A binder for this site on Gar1, an H/ACA RNA-protein complex protein from Nitrososphaerota, faces a mixed chemical problem. Strands expose methionine, valine and phenylalanine side chains among acidic and basic residues, so covering the greasy surface also means accommodating the charges around it.

The target sequence: MEEVGTVLRRARSGMVIVKLKREPKEGQVLCDSKGRPVGKVVEVFGPVRSPYASLMPKTDRVEGLLGEKVFTRD

The starting antibody Fv: VH: EVQLVESGGGLVKPGGSLRLSCAASGFTVGDFFMNWVRQAPGKGLEWVGRILEKSFDPPTDYAAPVKGRFTISRDDSKNTLYLQMNSLKSEDTAVYYCTTSLVPDGKGSLGSYWGQGTLVTVSS VL: QSVLTQPPSVSGAPGQRVTISCTGSSSNILGRNSVYWYQQLPGTAPKLIIYGNDDRPSGVPDRFSASKSGPSASLAITGLQAEDEADYYCQSYYRRGGTIMVFGTGTKVTVL

Computed backbone of the complex, before any changes:
Amino acid sequence: MEEVGTVLRRARSGMVIVKLKREPKEGQVLCDSKGRPVGKVVEVFGPVRSPYASLMPKTDRVEGLLGEKVFTRD
Amino acid sequence: EVQLVESGGGLVKPGGSLRLSCAASGFTVGDFFMNWVRQAPGKGLEWVGRILEKSFDPPTDYAAPVKGRFTISRDDSKNTLYLQMNSLKSEDTAVYYCTTSLVPDGKGSLGSYWGQGTLVTVSS
Amino acid sequence: QSVLTQPPSVSGAPGQRVTISCTGSSSNILGRNSVYWYQQLPGTAPKLIIYGNDDRPSGVPDRFSASKSGPSASLAITGLQAEDEADYYCQSYYRRGGTIMVFGTGTKVTVL
Repeated sequence: MEEVGTVLRRARSGMVIVKLKREPKEGQVLCDSKGRPVGKVVEVFGPVRSPYASLMPKTDRVEGLLGEKVFTRD
Repeated sequence: EVQLVESGGGLVKPGGSLRLSCAASGFTVGDFFMNWVRQAPGKGLEWVGRILEKSFDPPTDYAAPVKGRFTISRDDSKNTLYLQMNSLKSEDTAVYYCTTSLVPDGKGSLGSYWGQGTLVTVSS
Repeated sequence: QSVLTQPPSVSGAPGQRVTISCTGSSSNILGRNSVYWYQQLPGTAPKLIIYGNDDRPSGVPDRFSASKSGPSASLAITGLQAEDEADYYCQSYYRRGGTIMVFGTGTKVTVL
């Protein structure tokens, strides 16, 4: 597993927002440190030097993951 | 229940200005990424730009042909998205749609909402 | 500047399968980024039918499917029906300073 960023918040739209340190591929599932799914990448956005990802959630416990690191499975 | 209604289109001379509005109901525009997409008569779709939900800075992205001439904004008190178009050119003639980016549909999928468009004609 | 190229038209008889290609002009588009597909019936606003390369919004029939491989994406319509006669657009994005969204050139599907 490779670290890609940190859960920032759940947007009012329902999407999970991740502050990225490296850009994942779209359609990639991001996981917590225990390998449990957090969400699937829908879009990478924001400035190239300060990127974010919007994720379709794969967990109903996003608030418990705020500030936590997220990883790729592959 | 969700509705987007564009207005403010019309005939304008080259070099002129026009402001389009997109009135939303059934959701709050500040909570979503919102886009403007245009379609010249008989032609394909062209993305114009977008505004991110209100927590981000800088909040907007623009297509190259409109950057510096068009400005996207919103008024949360009126739940309305705007497109300010300055220095209009004949190639800006199109139907202009407002749309949402992808949002959860409450059924385990994502969706997108579109208005029906407003026509802008730039002609001398 | 990146372009998504589609065939201008494709046609098929009722019940047949048609495919629509979408090819990026540079490695910055389609390589890492998702493809979306829109259907535009005559005189109407576009409707999202595929997101995330191969996912369907609720209510879109499973005879619409899509895939992406490298710089190319494809939409397939099986069991072609008269109501499928429409214009179809792929969409993706690339990142340069920020995010730039790009629609494909569009494909008219004719049902024979």

H: and L: mark heavy- and light-chain residues, numbered sequentially along each chain, and unprefixed residues belong to the target. Every structure and binding outcome here was computed, and none was measured. Each trial was made on, and compared with, the best design so far, called the template.

The first trial swapped H:Leu52 to Phe in CDR-H2 and was predicted to be severely damaging. The leucine had packed against Phe45, but with phenylalanine no reliable pose emerged. The ring may have been too bulky, though there were no dependable contacts to check that against.

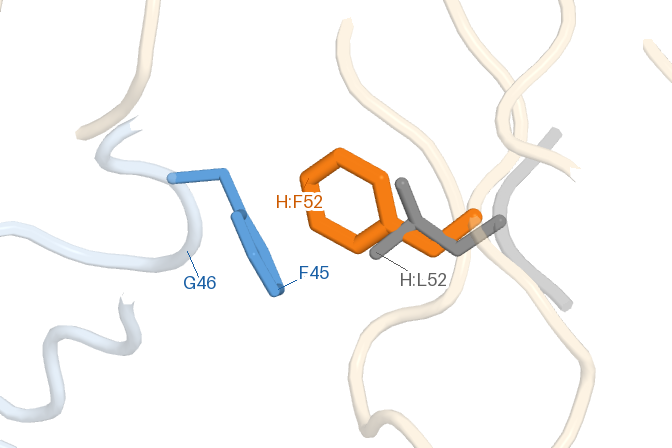
H:Leu52 to Phe near Phe45 and Gly46, with the old side chain gray, the new one orange and target residues blue. Only one of the repeated predictions is pictured each time, with dashes for its possible hydrogen bonds; the text follows the consensus of the predictions, so the two can differ.

Swapping L:Tyr93 to Arg in CDR-L3 was predicted to be highly advantageous. Tyrosine had hydrogen-bonded to Glu26 and the Val44 backbone while resting against Glu26 and Glu43. Arginine formed a salt bridge with Glu26, stayed against Glu43 and bonded to the Val42 backbone. Elsewhere, L:Tyr36 lost its bond to Val42 and L:Gly97 gained a backbone bond with Val48. A cation plausibly suited this spot between glutamates better than a neutral ring, and the design became the template.

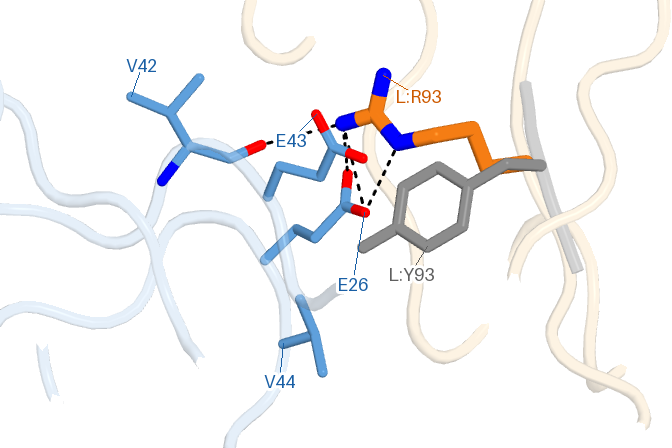
L:Tyr93 to Arg with Glu26, Val42, Glu43 and Val44.

In CDR-H3, H:Leu110 to Ile was predicted to be damaging. Leucine had covered Met15, Val42 and Met56, whereas its isomer reached only Met56. With hydrophobicity nearly unchanged, branching closer to the backbone was the likely problem.

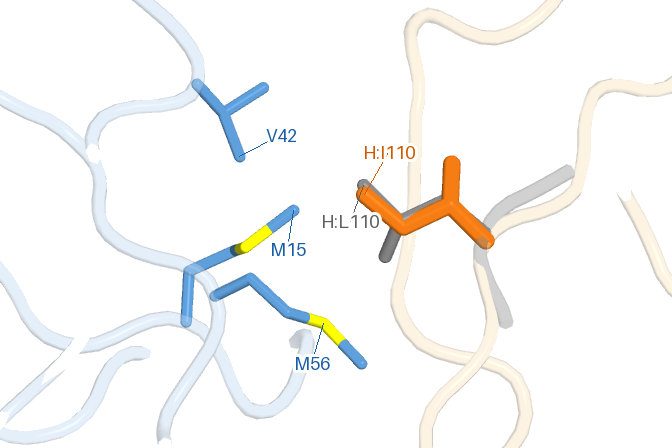
H:Leu110 to Ile with Met15, Val42 and Met56.

The next trial combined H:Arg50 to Leu in CDR-H2 with H:Ser109 to Val in CDR-H3, and the prediction was heavily damaging. The arginine had formed a salt bridge with Glu43, and the serine had only grazed Met56. The variant could not be placed with confidence. Losing the charge pair was a reasonable suspect, but this trial could not separate the swaps.

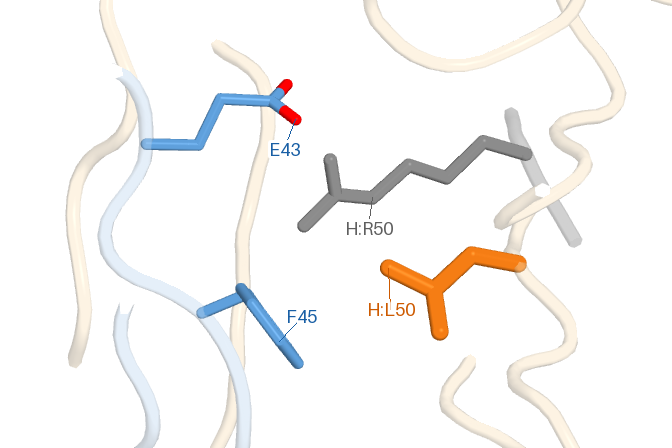
H:Arg50 to Leu near Glu43 and Phe45.

H:Glu53 to Leu, also in CDR-H2, was predicted to be damaging. In this template the glutamate only brushed Arg9, Ala11 and Ile17, and leucine brushed just Arg9 and Ala11. H:Leu110 also left Met15, and L:Thr99 lost its bond to the Val44 backbone. Glutamate had bridged to Arg9 in the starting model, so its charge may have helped even without close contact.

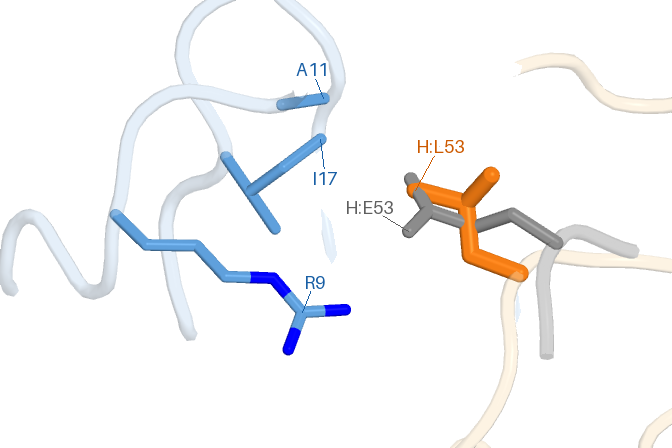
H:Glu53 to Leu with Arg9, Ala11 and Ile17.

For L:Arg32 to Ser in CDR-L1, the predicted effect was damaging. The backbone-to-backbone bond with Glu26 survived, but the hydrogen bond to the Glu23 backbone disappeared, and L:Ser34 stopped packing against Glu26. Serine was probably too short to replace arginine along this loop.

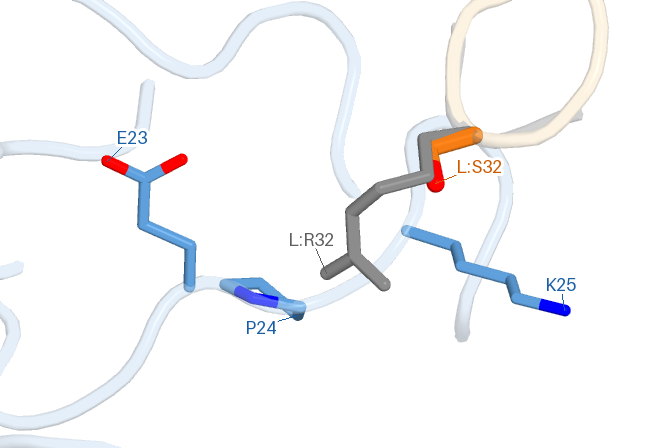
L:Arg32 to Ser with Glu23, Pro24 and Lys25.

Nearby, L:Ser34 to Ile was predicted to be very damaging. Isoleucine kept the packing and backbone bond to Glu26 but could not supply the hydroxyl's hydrogen bond. L:Tyr36 regained its bond to Val42, while L:Gly97 and L:Thr99 lost theirs to Val48 and Val44. A bulky nonpolar group likely fitted poorly against the carboxylate.

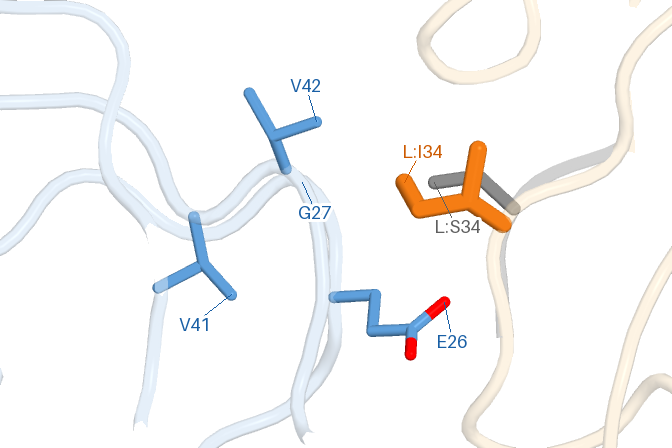
L:Ser34 to Ile with Glu26, Gly27, Val41 and Val42.

The CDR-H3 swap H:Gly108 to Lys was predicted to be advantageous and gave a new template. Like glycine, lysine scarcely met Met56, so direct contact did not explain the gain. Around it, H:Leu102 picked up Met15 and Met56, and H:Pro104 picked up Met56, while H:Leu110 released Met15 and Val42, and H:Leu52 released Phe45. Replacing a flexible glycine may have favored a different seating of the loop.

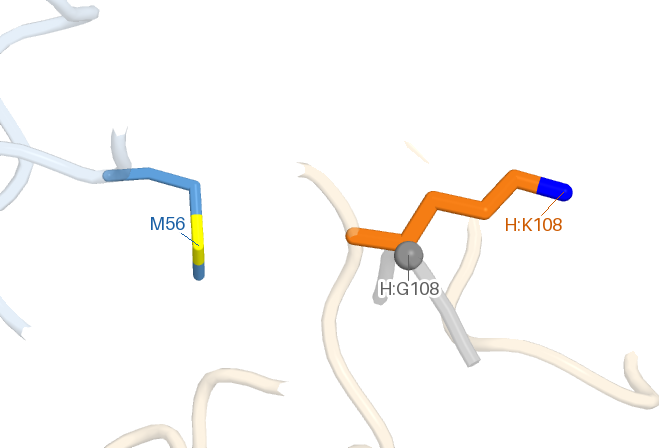
H:Gly108 to Lys beside Met56.

H:Phe32 to Tyr in CDR-H1 was predicted to be tolerated, with no real change. Either ring lay against Ser13, and the added hydroxyl found no target partner. The template stayed as it was.

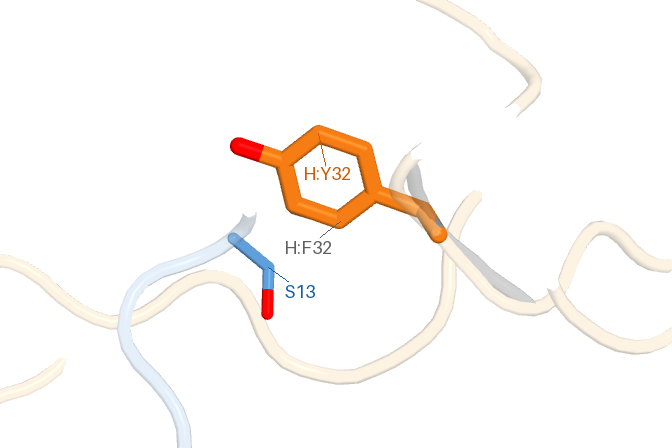
H:Phe32 to Tyr beside Ser13.

Together, H:Ser55 to Ala in CDR-H2 and H:Pro104 to Ala in CDR-H3 were predicted to be advantageous, and both were carried forward. H:Ala55 gave up serine's hydrogen bond to Arg9. Proline had packed against Ser13, Gly14, Met15 and Met56; H:Ala104 kept Gly14 and Met56 and formed a backbone-to-backbone bond with Ser13. H:Ser109 settled onto Met56, and framework L:Tyr51 onto Val42 and Met56, while H:Lys107 left Pro57. Alanine has the backbone NH that proline lacks, which could explain the new bond, but neither swap was tested alone.

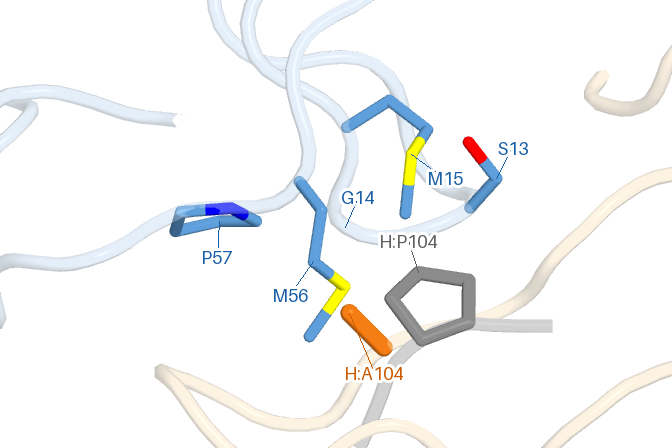
H:Pro104 to Ala with Ser13, Gly14, Met15, Met56 and Pro57.

H:Arg50 to Tyr was predicted to be strongly damaging. The Glu43 salt bridge vanished, and tyrosine merely skimmed Gly46 and Pro47. New packing of L:Arg95 against Glu23 did not compensate. This single swap supported the inference that Glu43 needed a positive partner here.

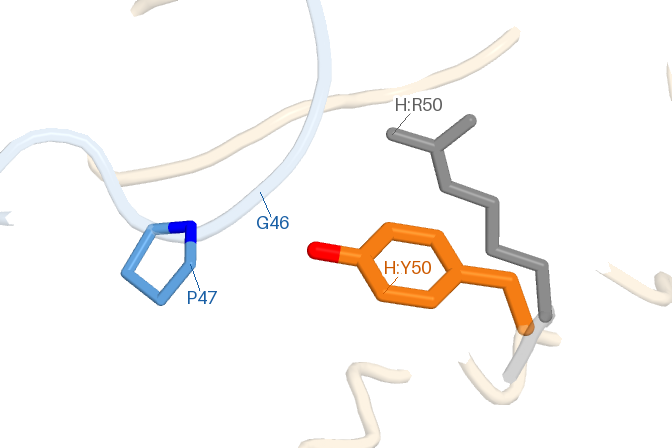
H:Arg50 to Tyr near Gly46 and Pro47, with the old binder overlaid on the new pose.

Pairing H:Ser109 to Tyr with L:Asp55 to Trp in CDR-L2 was predicted to be severely damaging. Tyrosine touched Met56, as serine had. Tryptophan lay against Lys40 and Lys58 but forfeited aspartate's salt bridge with Lys40. L:Arg32 also lost Lys25, and L:Tyr51 lost Val42. Lost charge, added bulk or both could have been responsible.

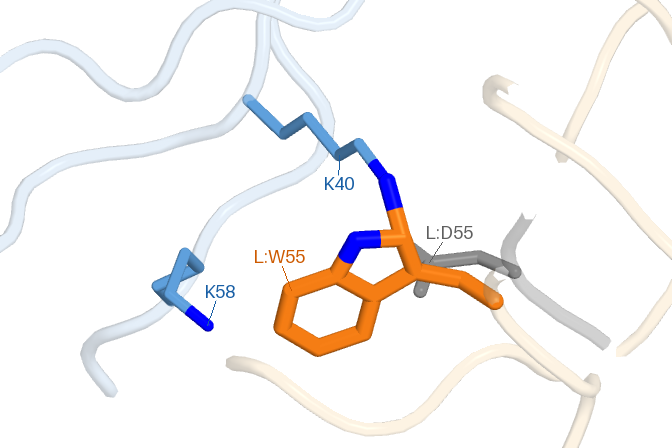
L:Asp55 to Trp with Lys40 and Lys58.

In CDR-H1, H:Asp31 to Ser was predicted to be tolerated but no better, and was not kept. Both residues packed against Arg12, although L:Arg95 slipped off Phe45. The aspartate had made no salt bridge, which may be why its charge was dispensable.

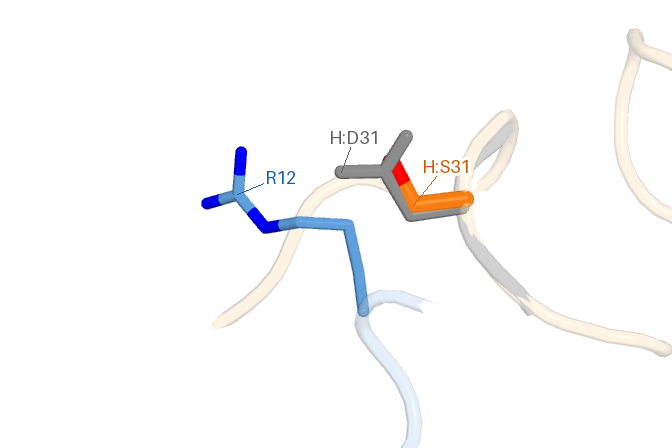
H:Asp31 to Ser beside Arg12.

With H:Lys107 to Thr in CDR-H3, the prediction was a tolerated, essentially neutral change, leaving the template in place. Threonine retained packing against Lys58 and Thr59 but lost contact with Asp60, including the salt bridge. Charge pairs on exposed loops often contribute little because water competes for both partners, as it may have here.

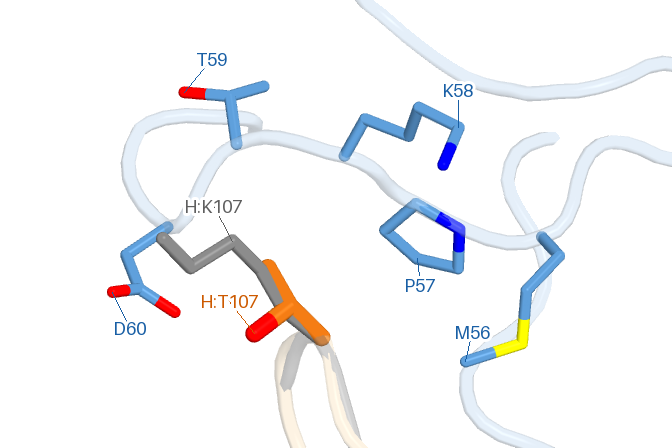
H:Lys107 to Thr with Pro57, Lys58, Thr59 and Asp60.

H:Asp31 to Glu was predicted to be tolerated, without enough change to replace the template. The longer acid kept the packing against Arg12 and added a salt bridge. Taken with the serine result, this suggested that the position was largely indifferent to negative charge.

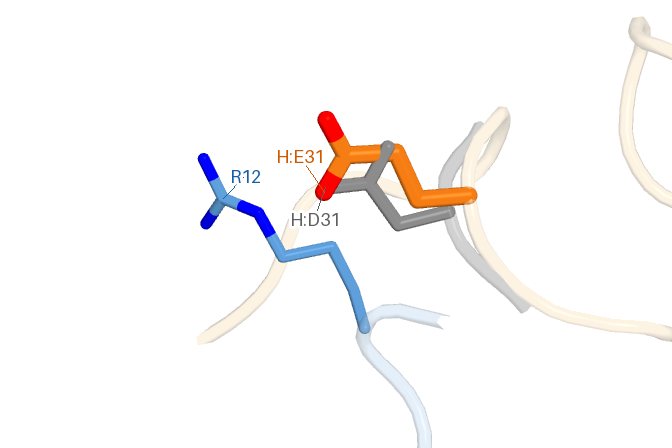
H:Asp31 to Glu beside Arg12.

The combination of H:Ser109 to Asp and L:Arg95 to Thr in CDR-L3 was predicted to be damaging. Aspartate stayed against Met56. The arginine had bridged to Glu23, packed against Val44 and Phe45 and bonded to the Gly46 backbone, whereas threonine held no lasting contact. H:Ala104 shifted from Met56 to Pro57, H:Lys107 gained a backbone bond to Asp60, and L:Asp55 bridged to Lys58. The lost arginine contacts offered an explanation, but an acid beside methionine could also have contributed.

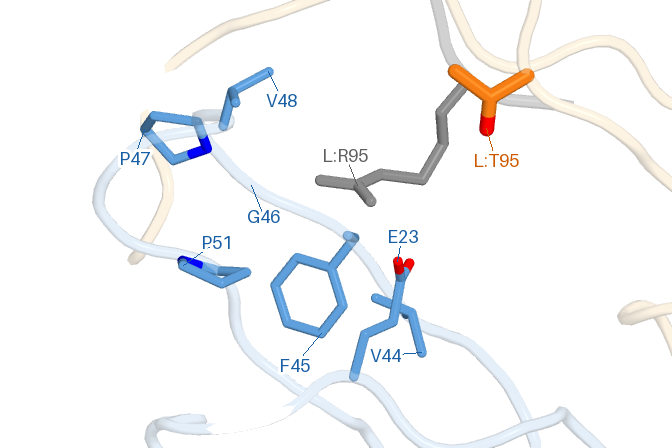
L:Arg95 to Thr with Glu23, Val44, Phe45, Gly46 and Pro47.

On its own, L:Asp55 to Thr was predicted to be damaging. The salt bridge and packing with Lys40 gave way to a hydrogen bond, and L:Tyr51 again left Val42. As with tryptophan, a neutral residue seemed a poor substitute for the acid.

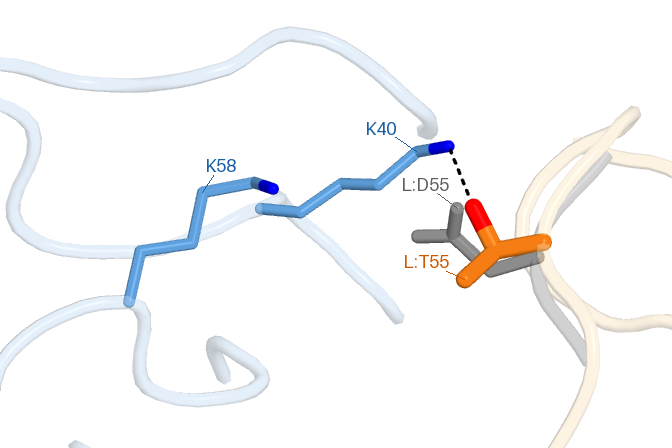
L:Asp55 to Thr with Lys40 and Lys58.

Swapping H:Glu53 to Gln together with L:Gly52 to Pro in CDR-L2 was predicted to be heavily damaging. Glutamate had formed a salt bridge with Arg9 in this template, while glutamine only grazed Arg9 and Ala11. Proline preserved glycine's backbone bond to Lys40, but L:Arg32 lost Lys25 and L:Tyr51 lost Val42. The missing charge and a stiffened loop were both possible causes.

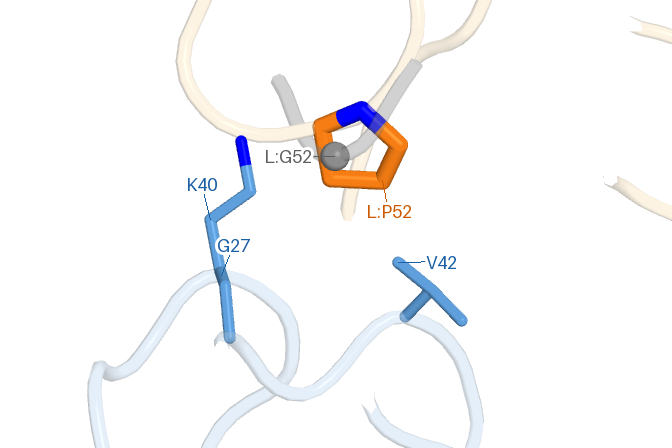
L:Gly52 to Pro with Gly27, Lys40 and Val42.

The best design overall carried L:Tyr93 to Arg, H:Gly108 to Lys, H:Ser55 to Ala and H:Pro104 to Ala. It had a confidently modelled interface and was predicted to be highly advantageous relative to the start.

Its sequence: VH: EVQLVESGGGLVKPGGSLRLSCAASGFTVGDFFMNWVRQAPGKGLEWVGRILEKAFDPPTDYAAPVKGRFTISRDDSKNTLYLQMNSLKSEDTAVYYCTTSLVADGKKSLGSYWGQGTLVTVSS VL: QSVLTQPPSVSGAPGQRVTISCTGSSSNILGRNSVYWYQQLPGTAPKLIIYGNDDRPSGVPDRFSASKSGPSASLAITGLQAEDEADYYCQSRYRRGGTIMVFGTGTKVTVL

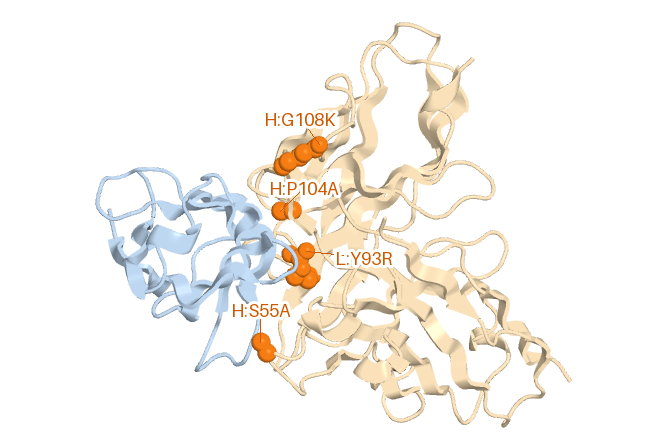
The final complex, with the target pale blue, the binder pale orange and side chains that differ from the start as orange spheres.

Against this target, the predictions favored arginines facing the glutamates: H:Arg50 at Glu43, L:Arg93 at Glu26 and, less certainly, L:Arg95 at Glu23. They also favored long L:Arg32 along the same loop and the small hydroxyl of L:Ser34 at Glu26. The basic residues were best met by acids, L:Asp55 at Lys40 and H:Glu53 at Arg9. Between these charges, H:Phe33 and H:Phe56 covered Phe45, while H:Leu102, H:Ala104 and L:Tyr51 shared the Met15, Val42 and Met56 patch, with lysine preferred over glycine nearby at H:108.

H:31, H:32 and H:107 accepted the swaps tried, and their salt bridges, where present, made little predicted difference. The predictions argued against neutralizing the other tested charge pairs, putting a bulky hydrophobe at L:34, enlarging H:Leu52 to an aromatic ring, or assuming that isoleucine could stand in for H:Leu110.